Substitutions in an antibody Fv against bacterial small ribosomal subunit protein uS17

Target, uS17: MPKRMLQGTVVSDKQDKTVIVRVERRFTHPLLKKTVRRTKNYHAHDESNEFSVGDIVWIEEHRPISRLKRWAVARGEKRAK

Starting Fv, with heavy (HC) and light (LC) chains each numbered sequentially: VH: QVQLVQSGGGLVKPGGSLRLSCAASGFTSGNIYYSWIRQAPGKGLEWVSDISVNNGYKEYADFVKGRLTISRDNVKNSMYLHMNSLRVEDTAVYYCARYTSSSAVWGQGTLVTVSA VL: EIVMTQSPGTLSLSPGETATLSCRASQMVDSSGLAWYQQRRGQAPRLLIYGDGKRATDTPDRFRGSGSGTDFILTISRLEPEDFAVYYCQYFGDDGWTFGQGTKLEIK

Structure prediction before any mutation:
Amino acid sequence: MPKRMLQGTVVSDKQDKTVIVRVERRFTHPLLKKTVRRTKNYHAHDESNEFSVGDIVWIEEHRPISRLKRWAVARGEKRAK
Amino acid sequence: QVQLVQSGGGLVKPGGSLRLSCAASGFTSGNIYYSWIRQAPGKGLEWVSDISVNNGYKEYADFVKGRLTISRDNVKNSMYLHMNSLRVEDTAVYYCARYTSSSAVWGQGTLVTVSA
Amino acid sequence: EIVMTQSPGTLSLSPGETATLSCRASQMVDSSGLAWYQQRRGQAPRLLIYGDGKRATDTPDRFRGSGSGTDFILTISRLEPEDFAVYYCQYFGDDGWTFGQGTKLEIK
Repeated sequence: MPKRMLQGTVVSDKQDKTVIVRVERRFTHPLLKKTVRRTKNYHAHDESNEFSVGDIVWIEEHRPISRLKRWAVARGEKRAK
Repeated sequence: QVQLVQSGGGLVKPGGSLRLSCAASGFTSGNIYYSWIRQAPGKGLEWVSDISVNNGYKEYADFVKGRLTISRDNVKNSMYLHMNSLRVEDTAVYYCARYTSSSAVWGQGTLVTVSA
Repeated sequence: EIVMTQSPGTLSLSPGETATLSCRASQMVDSSGLAWYQQRRGQAPRLLIYGDGKRATDTPDRFRGSGSGTDFILTISRLEPEDFAVYYCQYFGDDGWTFGQGTKLEIK
């Protein structure tokens, strides 16, 4: 089974070995039958402090590294500036 | 080994403008930010703004409300705080800092006094 | 919208003693974003502790950061005269830097 992965944008890279990733999820409201968008911030492990705010990353579920950090960056695309 | 040299402070009347400068020397790798932090007389530290060296991403504290603008010049290894519509409550020592996730270097601070 | 609250406001001790400075977050935070700074009178702040209790370059080993969740502690063993200063905790959250209001460590 492939690991569960989410795509999001790095919104903070200031913590040591941790990025905060904003993920937008979309689903159809069961009663209203329209698209609903939710965003949530995830703390993801970035062992080499590689990613910067604005980068697009894929995060995967991971054994908890800390109480808030249950995800790790699996891969990403660095945005050119 | 990194050093920050600040300039540009002074006395200004309410509604006035100033530009603070911060020049860095030395080399640092990683995700680097220039930051402005201020300290009113007898008070604690208050974050003002930062800018990413690598991609120019900017953040501002809510109290700034467009009055203060951060910029950088990577060729000169410098950053600036453009201050407009200054108020008496903006009176403080303004520090620049060059931050990575594992290190921080601070300038010596420059006093901005806003007084009628 | 995280608030960092430090206690005590002032701590009076003698050289050689051990200082314990507290920093409480208004909600759960990741310790990898917590830092401690020292500011001596008339000087700029200086980074002491970052990440999950790691000492910054040139921070003496008598400085120790610990804690998790909402409660964080800076312990300074065998106080030296140069340690009497103001200490700030600081957290890197979703929206920039958040400082505590500071604890002044003064000589008794």

All structures and binding effects described here were predicted by computation, not measured at the bench.

The first mutant changed HC Tyr33 to Trp in CDR-H1, and the predicted outcome for target engagement was an improvement. The starting Fv had no reliable docked arrangement, whereas Trp33 hydrogen bonded to target Asp13 and lay against Asp13, Lys14 and Val53. The indole probably helped by combining a broad packing surface with an NH donor. This mutant became the parent.

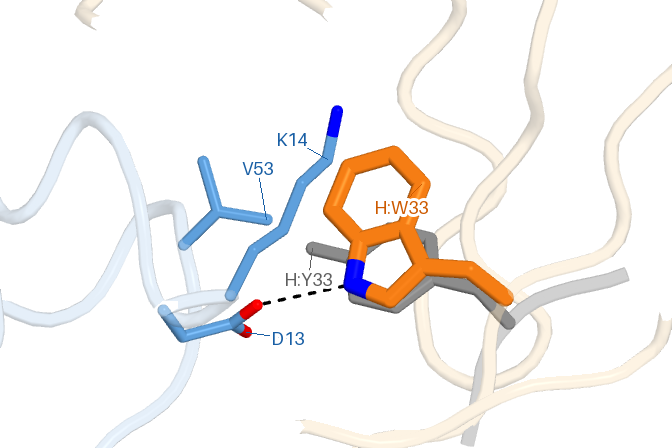
HC Tyr33 to Trp by target Asp13, Lys14 and Val53, with the old side chain gray, the new one orange and target residues blue. In every panel, a dashed line is a polar contact in that particular model; the text goes by what most predictions agree on, which may be fewer bonds.

Our calculations indicated that LC Gly51 to Arg with LC Tyr91 to His strongly disfavored complex formation. Gly51 in CDR-L2 had grazed target Asp16, and Tyr91 in CDR-L3 had hydrogen bonded to target Gln15. The mutant could not be docked with confidence. Crowding by arginine or the shorter reach of histidine might have been responsible.

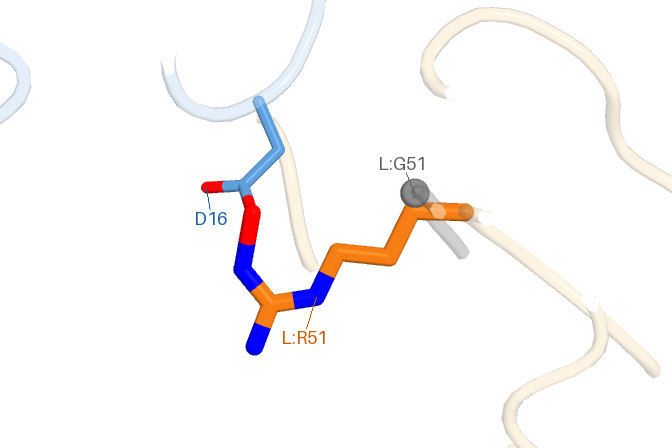
LC Gly51 to Arg near target Asp16.

Per the model, HC Trp33 to Gln with LC Phe92 to Leu probably lowered affinity sharply. No dependable complex emerged. In the parent, Phe92 in CDR-L3 had packed on target Lys14 and made a backbone hydrogen bond to Gln15. Both substitutions removed rings from around Lys14, and their costs could not be separated.

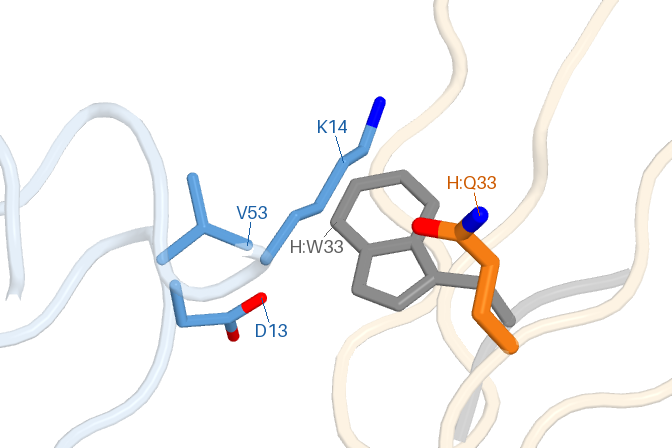
HC Trp33 to Gln, overlaid on the parent's pose, with target Asp13, Lys14 and Val53.

HC Trp33 to Phe with HC Asn54 to Asp was predicted to render the Fv far less potent at binding. Its placement on the target was again uncertain. Phenylalanine had no donor for target Asp13, while Asp54 added a charge to CDR-H2 where asparagine had only brushed target Ser52. Either could have hurt.

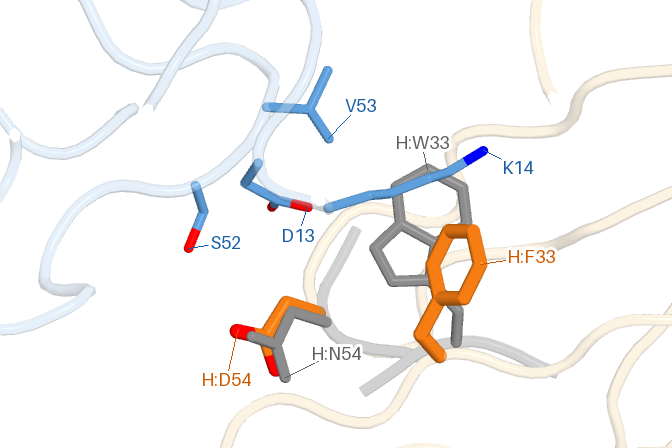
HC Trp33 to Phe and HC Asn54 to Asp, overlaid on the parent's pose, with target Asp13, Lys14, Ser52 and Val53.

For HC Tyr57 to Lys with LC Ser32 to Asp, the computed outcome was an improvement. In CDR-H2, Lys57 traded packing on target Val53 for a hydrogen bond to the backbone of target Val11. In CDR-L1, Asp32 gave up serine's hydrogen bond to target Gln15 but kept those to Thr18 and the Asp16 backbone, packed on both, and formed a salt bridge with Lys69. Elsewhere, HC Asn31 gained a hydrogen bond to target Asp13, and HC Tyr99 one to the target Lys14 backbone. The charge pairing was a plausible benefit, though neither substitution was tested alone. Both were carried into the new parent.

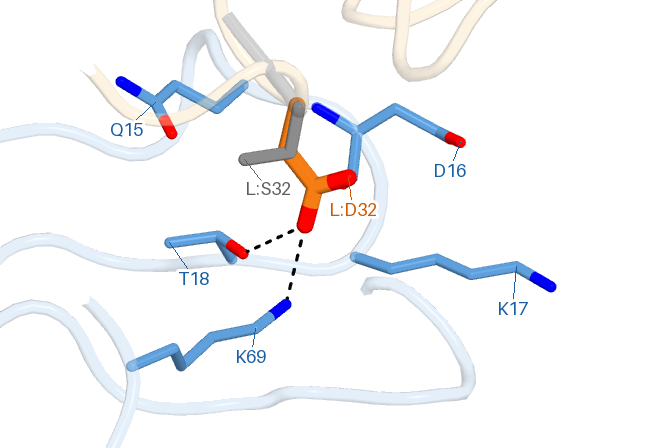
LC Ser32 to Asp among target Gln15, Asp16, Lys17, Thr18 and Lys69.

Calculations indicated that HC Tyr99 to Leu with LC Gly33 to Arg heavily disfavored the complex. No credible binding mode remained. Tyr99 in CDR-H3 had both packed on target Lys14 and bonded to its backbone, which leucine's side chain could not do. Gly33 in CDR-L1 had sat just at target Gln15, perhaps with little room for arginine.

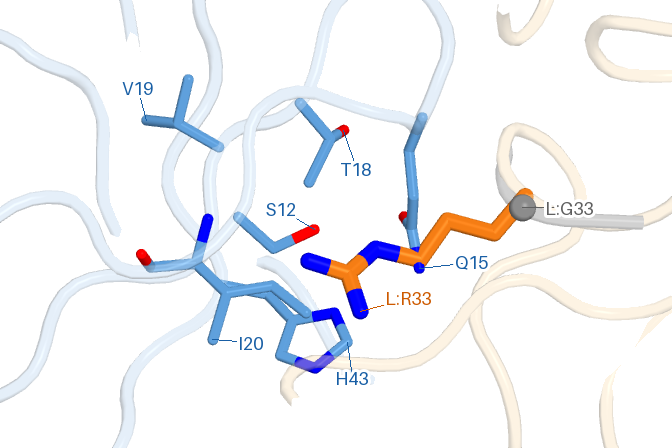
LC Gly33 to Arg, overlaid on the parent's pose, with target Ser12, Gln15, Thr18, Val19, Ile20 and His43.

According to the model, HC Ser101 to His with LC Gly93 to Val probably boosted affinity. Ser101 in CDR-H3 had only skimmed the target, but histidine hydrogen bonded to the backbone of target Asp13 and Gln15 and packed on Asn49. Val93 in CDR-L3 made little contact, although neighboring LC Asp94 now rested on target Ile20. HC Asn31 lost its bond to target Asp13. The longer polar side chain at HC 101 offered the more direct explanation, but valine might have helped shape its loop. The pair was kept in the new parent.

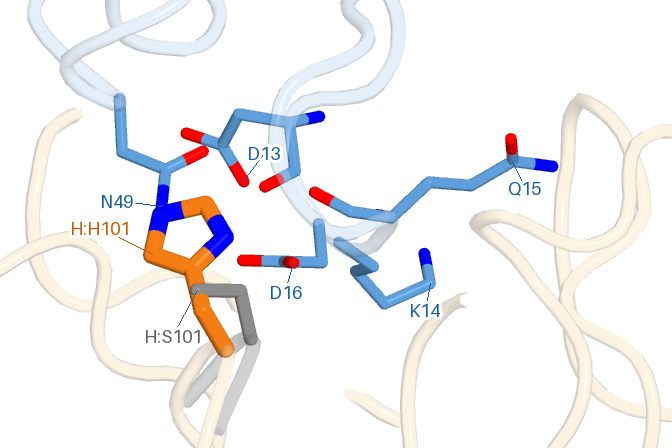
HC Ser101 to His with target Asp13, Lys14, Gln15, Asp16 and Asn49.

HC Asn55 to Phe with LC Asp30 to Ser left the Fv about as potent in predicted binding. Phe55 in CDR-H2 extended its packing from target Val53 to Gly54, and Ser30 in CDR-L1, like aspartate, made only glancing contacts. HC Asn54 lost a hydrogen bond to target Ser52, and HC His101 exchanged its bonds to the target backbone for one to Asn49. Gains and losses may have cancelled, and the parent was retained.

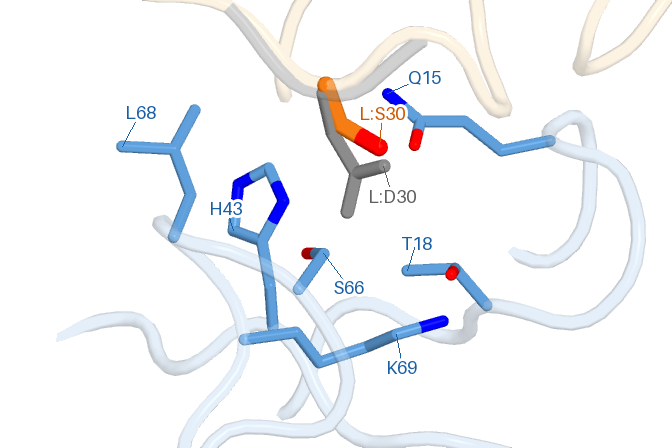
LC Asp30 to Ser near target Gln15, Thr18, His43, Ser66, Leu68 and Lys69.

The modelled result of HC Ser52 to Arg with LC Tyr50 to Gln was a loss of engagement. Arg52 in CDR-H2 formed a salt bridge with target Asp13, but HC Trp33 and HC Asn55 both left target Val53, and HC Asn54 lost its bond to target Ser52. Gln50, a framework position, gave up tyrosine's packing on target Asp16. The new ion pair apparently did not repay the lost fit.

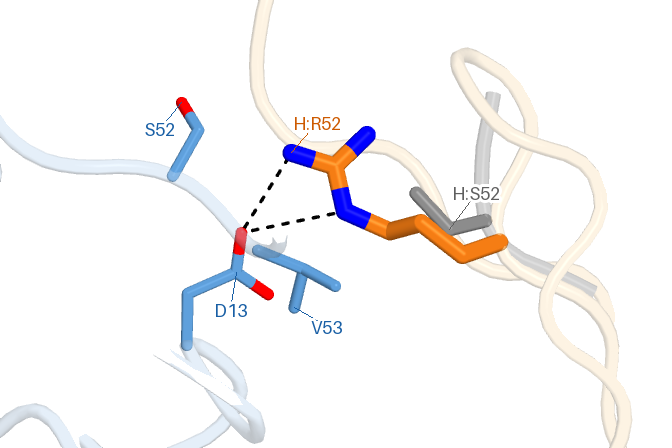
HC Ser52 to Arg with target Asp13, Ser52 and Val53.

Our calculations showed that LC Phe92 to Leu on its own disfavored complex formation. Leucine kept the packing on target Lys14 and the backbone bond to Gln15, and added packing on Gln15, so the contacts did not explain the decline. A flat ring may have suited the lysine better, possibly through a cation-pi interaction.

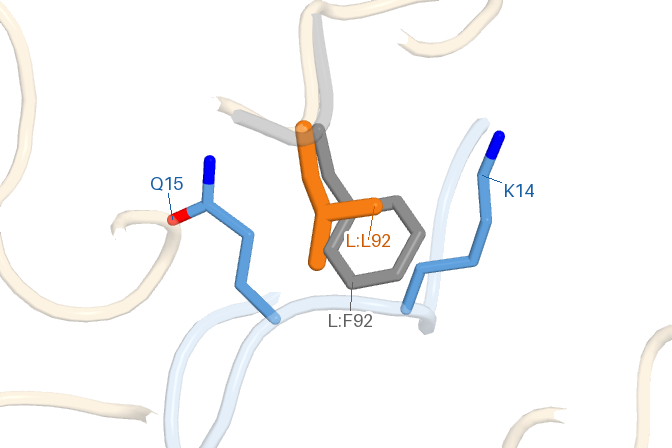
LC Phe92 to Leu beside target Lys14 and Gln15.

Per the model, HC Trp33 to Met probably cut affinity severely. The mutant had no well-defined position on the target. Methionine was hydrophobic but flexible, and lacked both the indole's donor for target Asp13 and its broad face for Lys14 and Val53.

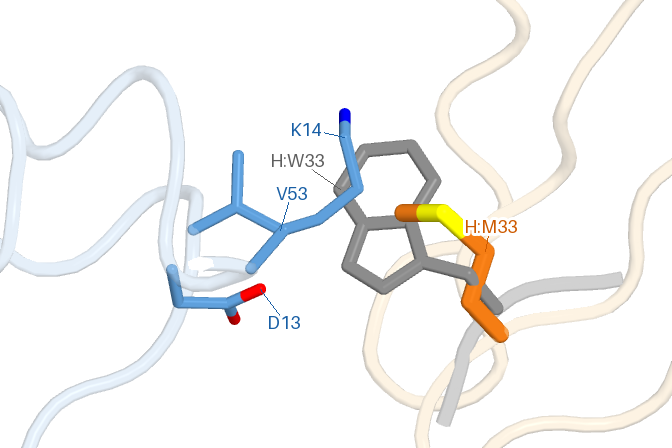
HC Trp33 to Met, overlaid on the parent's pose, with target Asp13, Lys14 and Val53.

HC Trp33 to Gln with HC Asn55 to Leu made the Fv a much weaker predicted binder. Gln33 hydrogen bonded to target Asp13 and Lys14 and packed on Lys14, but no longer reached Val53, and the salt bridge from HC Glu59 to target Lys14 disappeared. Leu55 covered target Val53 and Gly54, as phenylalanine had in a neutral mutant. This pointed toward HC 33, where hydrogen bonding seemed insufficient without the indole's size and shape.

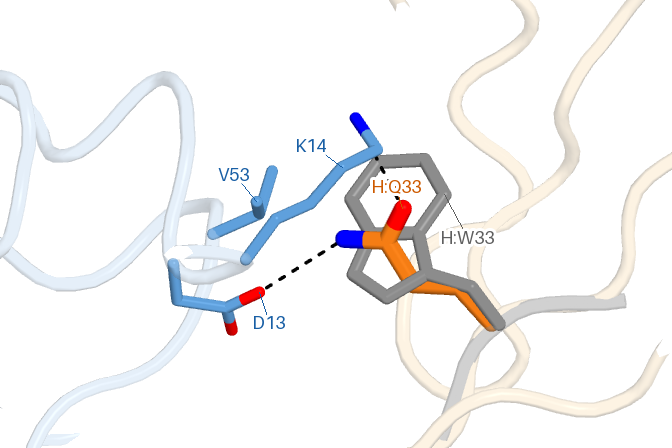
HC Trp33 to Gln with target Asp13, Lys14 and Val53.

The predicted outcome of LC Tyr50 to Phe was essentially no change. The ring still lay against target Asp16, suggesting that the hydroxyl was dispensable. HC Asn55 picked up a hydrogen bond to the target Val53 backbone without evident benefit, and the parent stood.

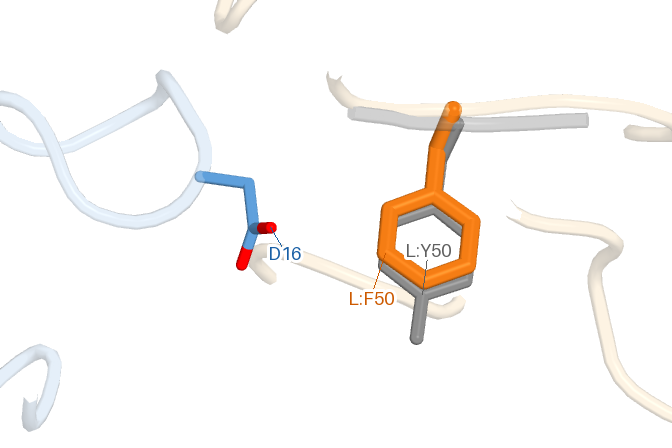
LC Tyr50 to Phe against target Asp16.

Calculations indicated that LC Phe92 to Ile worked against complex formation. Isoleucine made the same contacts as leucine with target Lys14 and Gln15. HC His101 swapped its bonds to the target backbone for bonds to Asp16 and Asn49, but a similar shift had been tolerated earlier. The missing aromatic ring was the likelier cause.

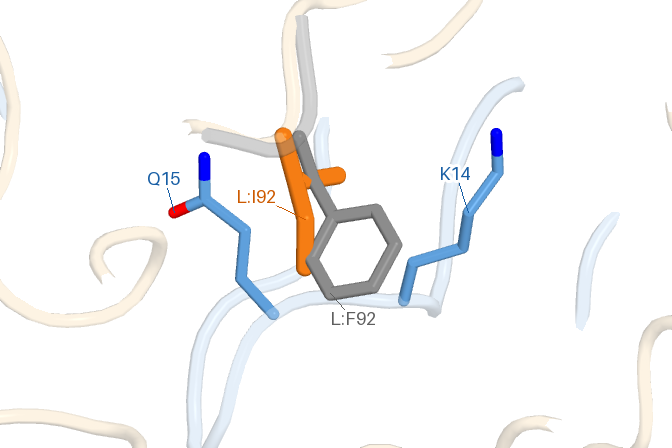
LC Phe92 to Ile beside target Lys14 and Gln15.

In the model, LC Asp30 to Gln with LC Phe92 to Leu probably lowered affinity a great deal. Gln30 turned marginal contacts into packing on target His43 and Leu68 and a hydrogen bond to Ser66. Leu92 behaved as before, and HC His101 again lost its bonds to the target backbone. The drop exceeded that for Leu92 alone, implying that Gln30 added a cost its new contacts did not explain.

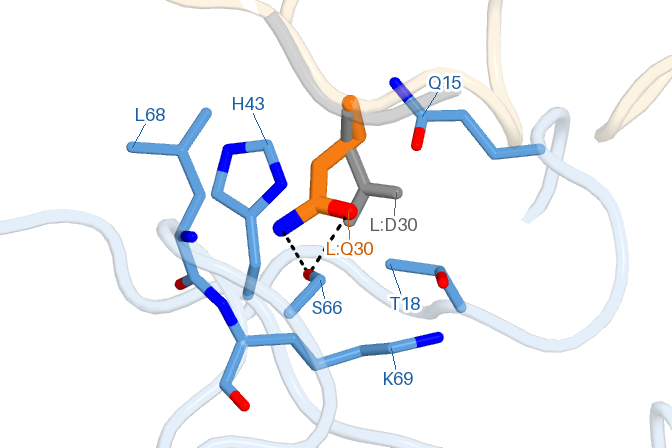
LC Asp30 to Gln near target Gln15, Thr18, His43, Ser66, Leu68 and Lys69.

HC His101 to Asp with LC Asp95 to Tyr was predicted to leave the Fv far less potent. No convincing complex formed. Asp95 in CDR-L3 had made no lasting target contact, whereas His101 had bonded to the backbone of target Asp13 and Gln15. A carboxylate there could have been repelled by target Asp13 and Asp16, though an effect of Tyr95 on its loop was not excluded.

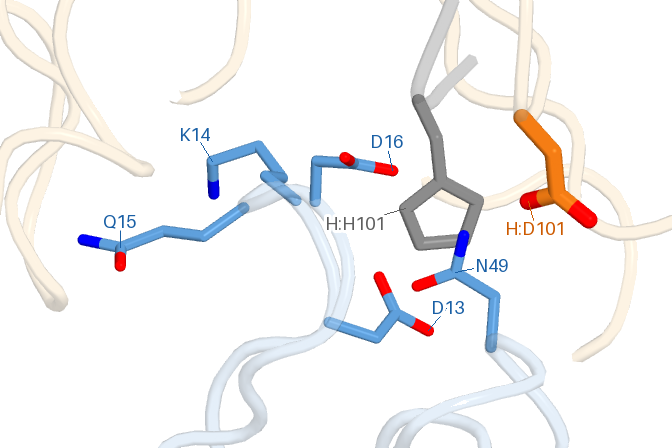
HC His101 to Asp, overlaid on the parent's pose, with target Asp13, Lys14, Gln15, Asp16 and Asn49.

For LC Asp32 to Gly with LC Tyr91 to Glu, the computed outcome was a loss. Gly32 kept only the backbone bond with target Asp16, giving up the Lys69 salt bridge and the contacts with Thr18. Glu91 scarcely reached target Gln15, to which tyrosine had hydrogen bonded, and LC Tyr50 came away from target Asp16. Both substitutions probably loosened the light chain's hold.

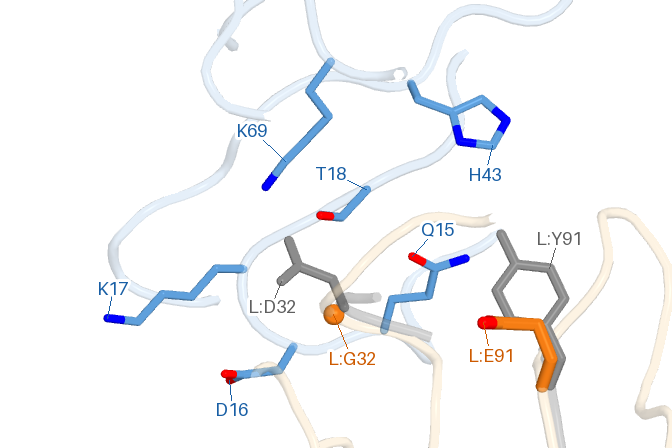
LC Asp32 to Gly and LC Tyr91 to Glu with target Gln15, Asp16, Lys17, Thr18, His43 and Lys69.

Our calculations indicated that LC Asp30 to Ser with LC Phe92 to Asp greatly disfavored the complex. Ser30 gained a hydrogen bond to target Gln15, Asp92 kept phenylalanine's contacts with target Lys14 and Gln15, and HC His101 lost its bonds to the target backbone. Since Ser30 had appeared in a neutral mutant, Asp92 was the likelier liability. It lacked the ring and formed no salt bridge with the lysine.

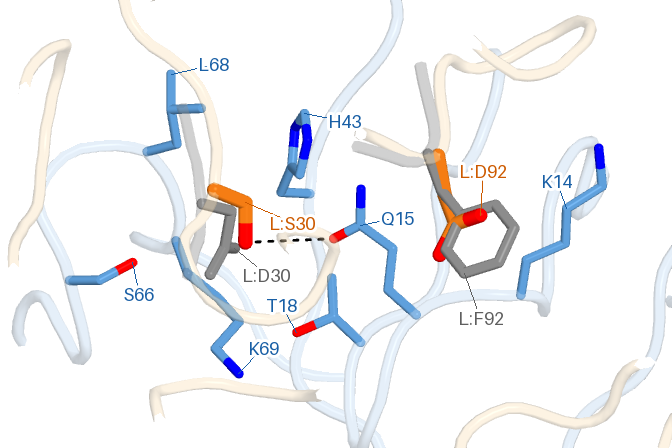
LC Asp30 to Ser and LC Phe92 to Asp with target Lys14, Gln15, Thr18, His43, Ser66, Leu68 and Lys69.

The best design combined HC Tyr33 to Trp, HC Tyr57 to Lys, HC Ser101 to His, LC Ser32 to Asp and LC Gly93 to Val. It was predicted to bind far better than the starting Fv, with moderate confidence in the modelled interface.

Final Fv: VH: QVQLVQSGGGLVKPGGSLRLSCAASGFTSGNIWYSWIRQAPGKGLEWVSDISVNNGKKEYADFVKGRLTISRDNVKNSMYLHMNSLRVEDTAVYYCARYTHSSAVWGQGTLVTVSA VL: EIVMTQSPGTLSLSPGETATLSCRASQMVDSDGLAWYQQRRGQAPRLLIYGDGKRATDTPDRFRGSGSGTDFILTISRLEPEDFAVYYCQYFVDDGWTFGQGTKLEIK

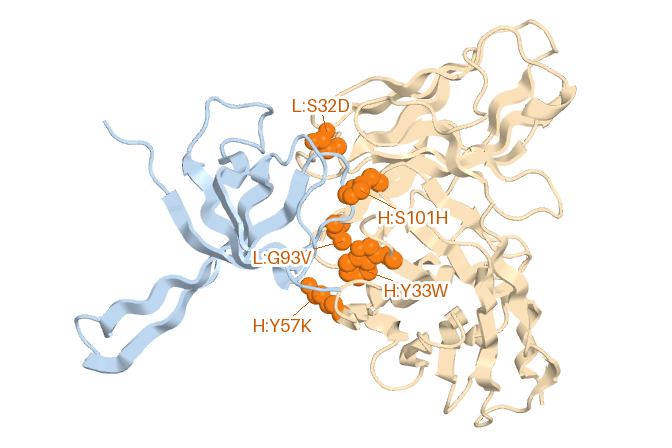
The final complex, with the target pale blue, the Fv pale orange and side chains that differ from the start as orange spheres.

Overall, the predictions favored a binder built around the target loop from Asp13 to Asp16. Target Lys14 was flanked by the rings of HC Trp33, HC Tyr99 and LC Phe92 and paired with HC Asp50 and HC Glu59. Single substitutions gave the firmest support to tryptophan at HC 33, which also reached target Asp13 and Val53, and to phenylalanine at LC 92. Paired substitutions suggested histidine at HC 101 for the loop's backbone, tyrosine at LC 91 for target Gln15, aspartate at LC 32 for target Thr18 and Lys69, and lysine at HC 57 for the target Val11 backbone. Either tyrosine or phenylalanine served at LC 50 against target Asp16.

The predictions argued against replacing the rings around target Lys14 with smaller or nonaromatic side chains. Less directly, they disfavored an acid at HC 101, glutamine at LC 30, and arginine at LC 33, LC 51 or HC 52. Extra peripheral contacts did not make up for a poorer fit at the central loop.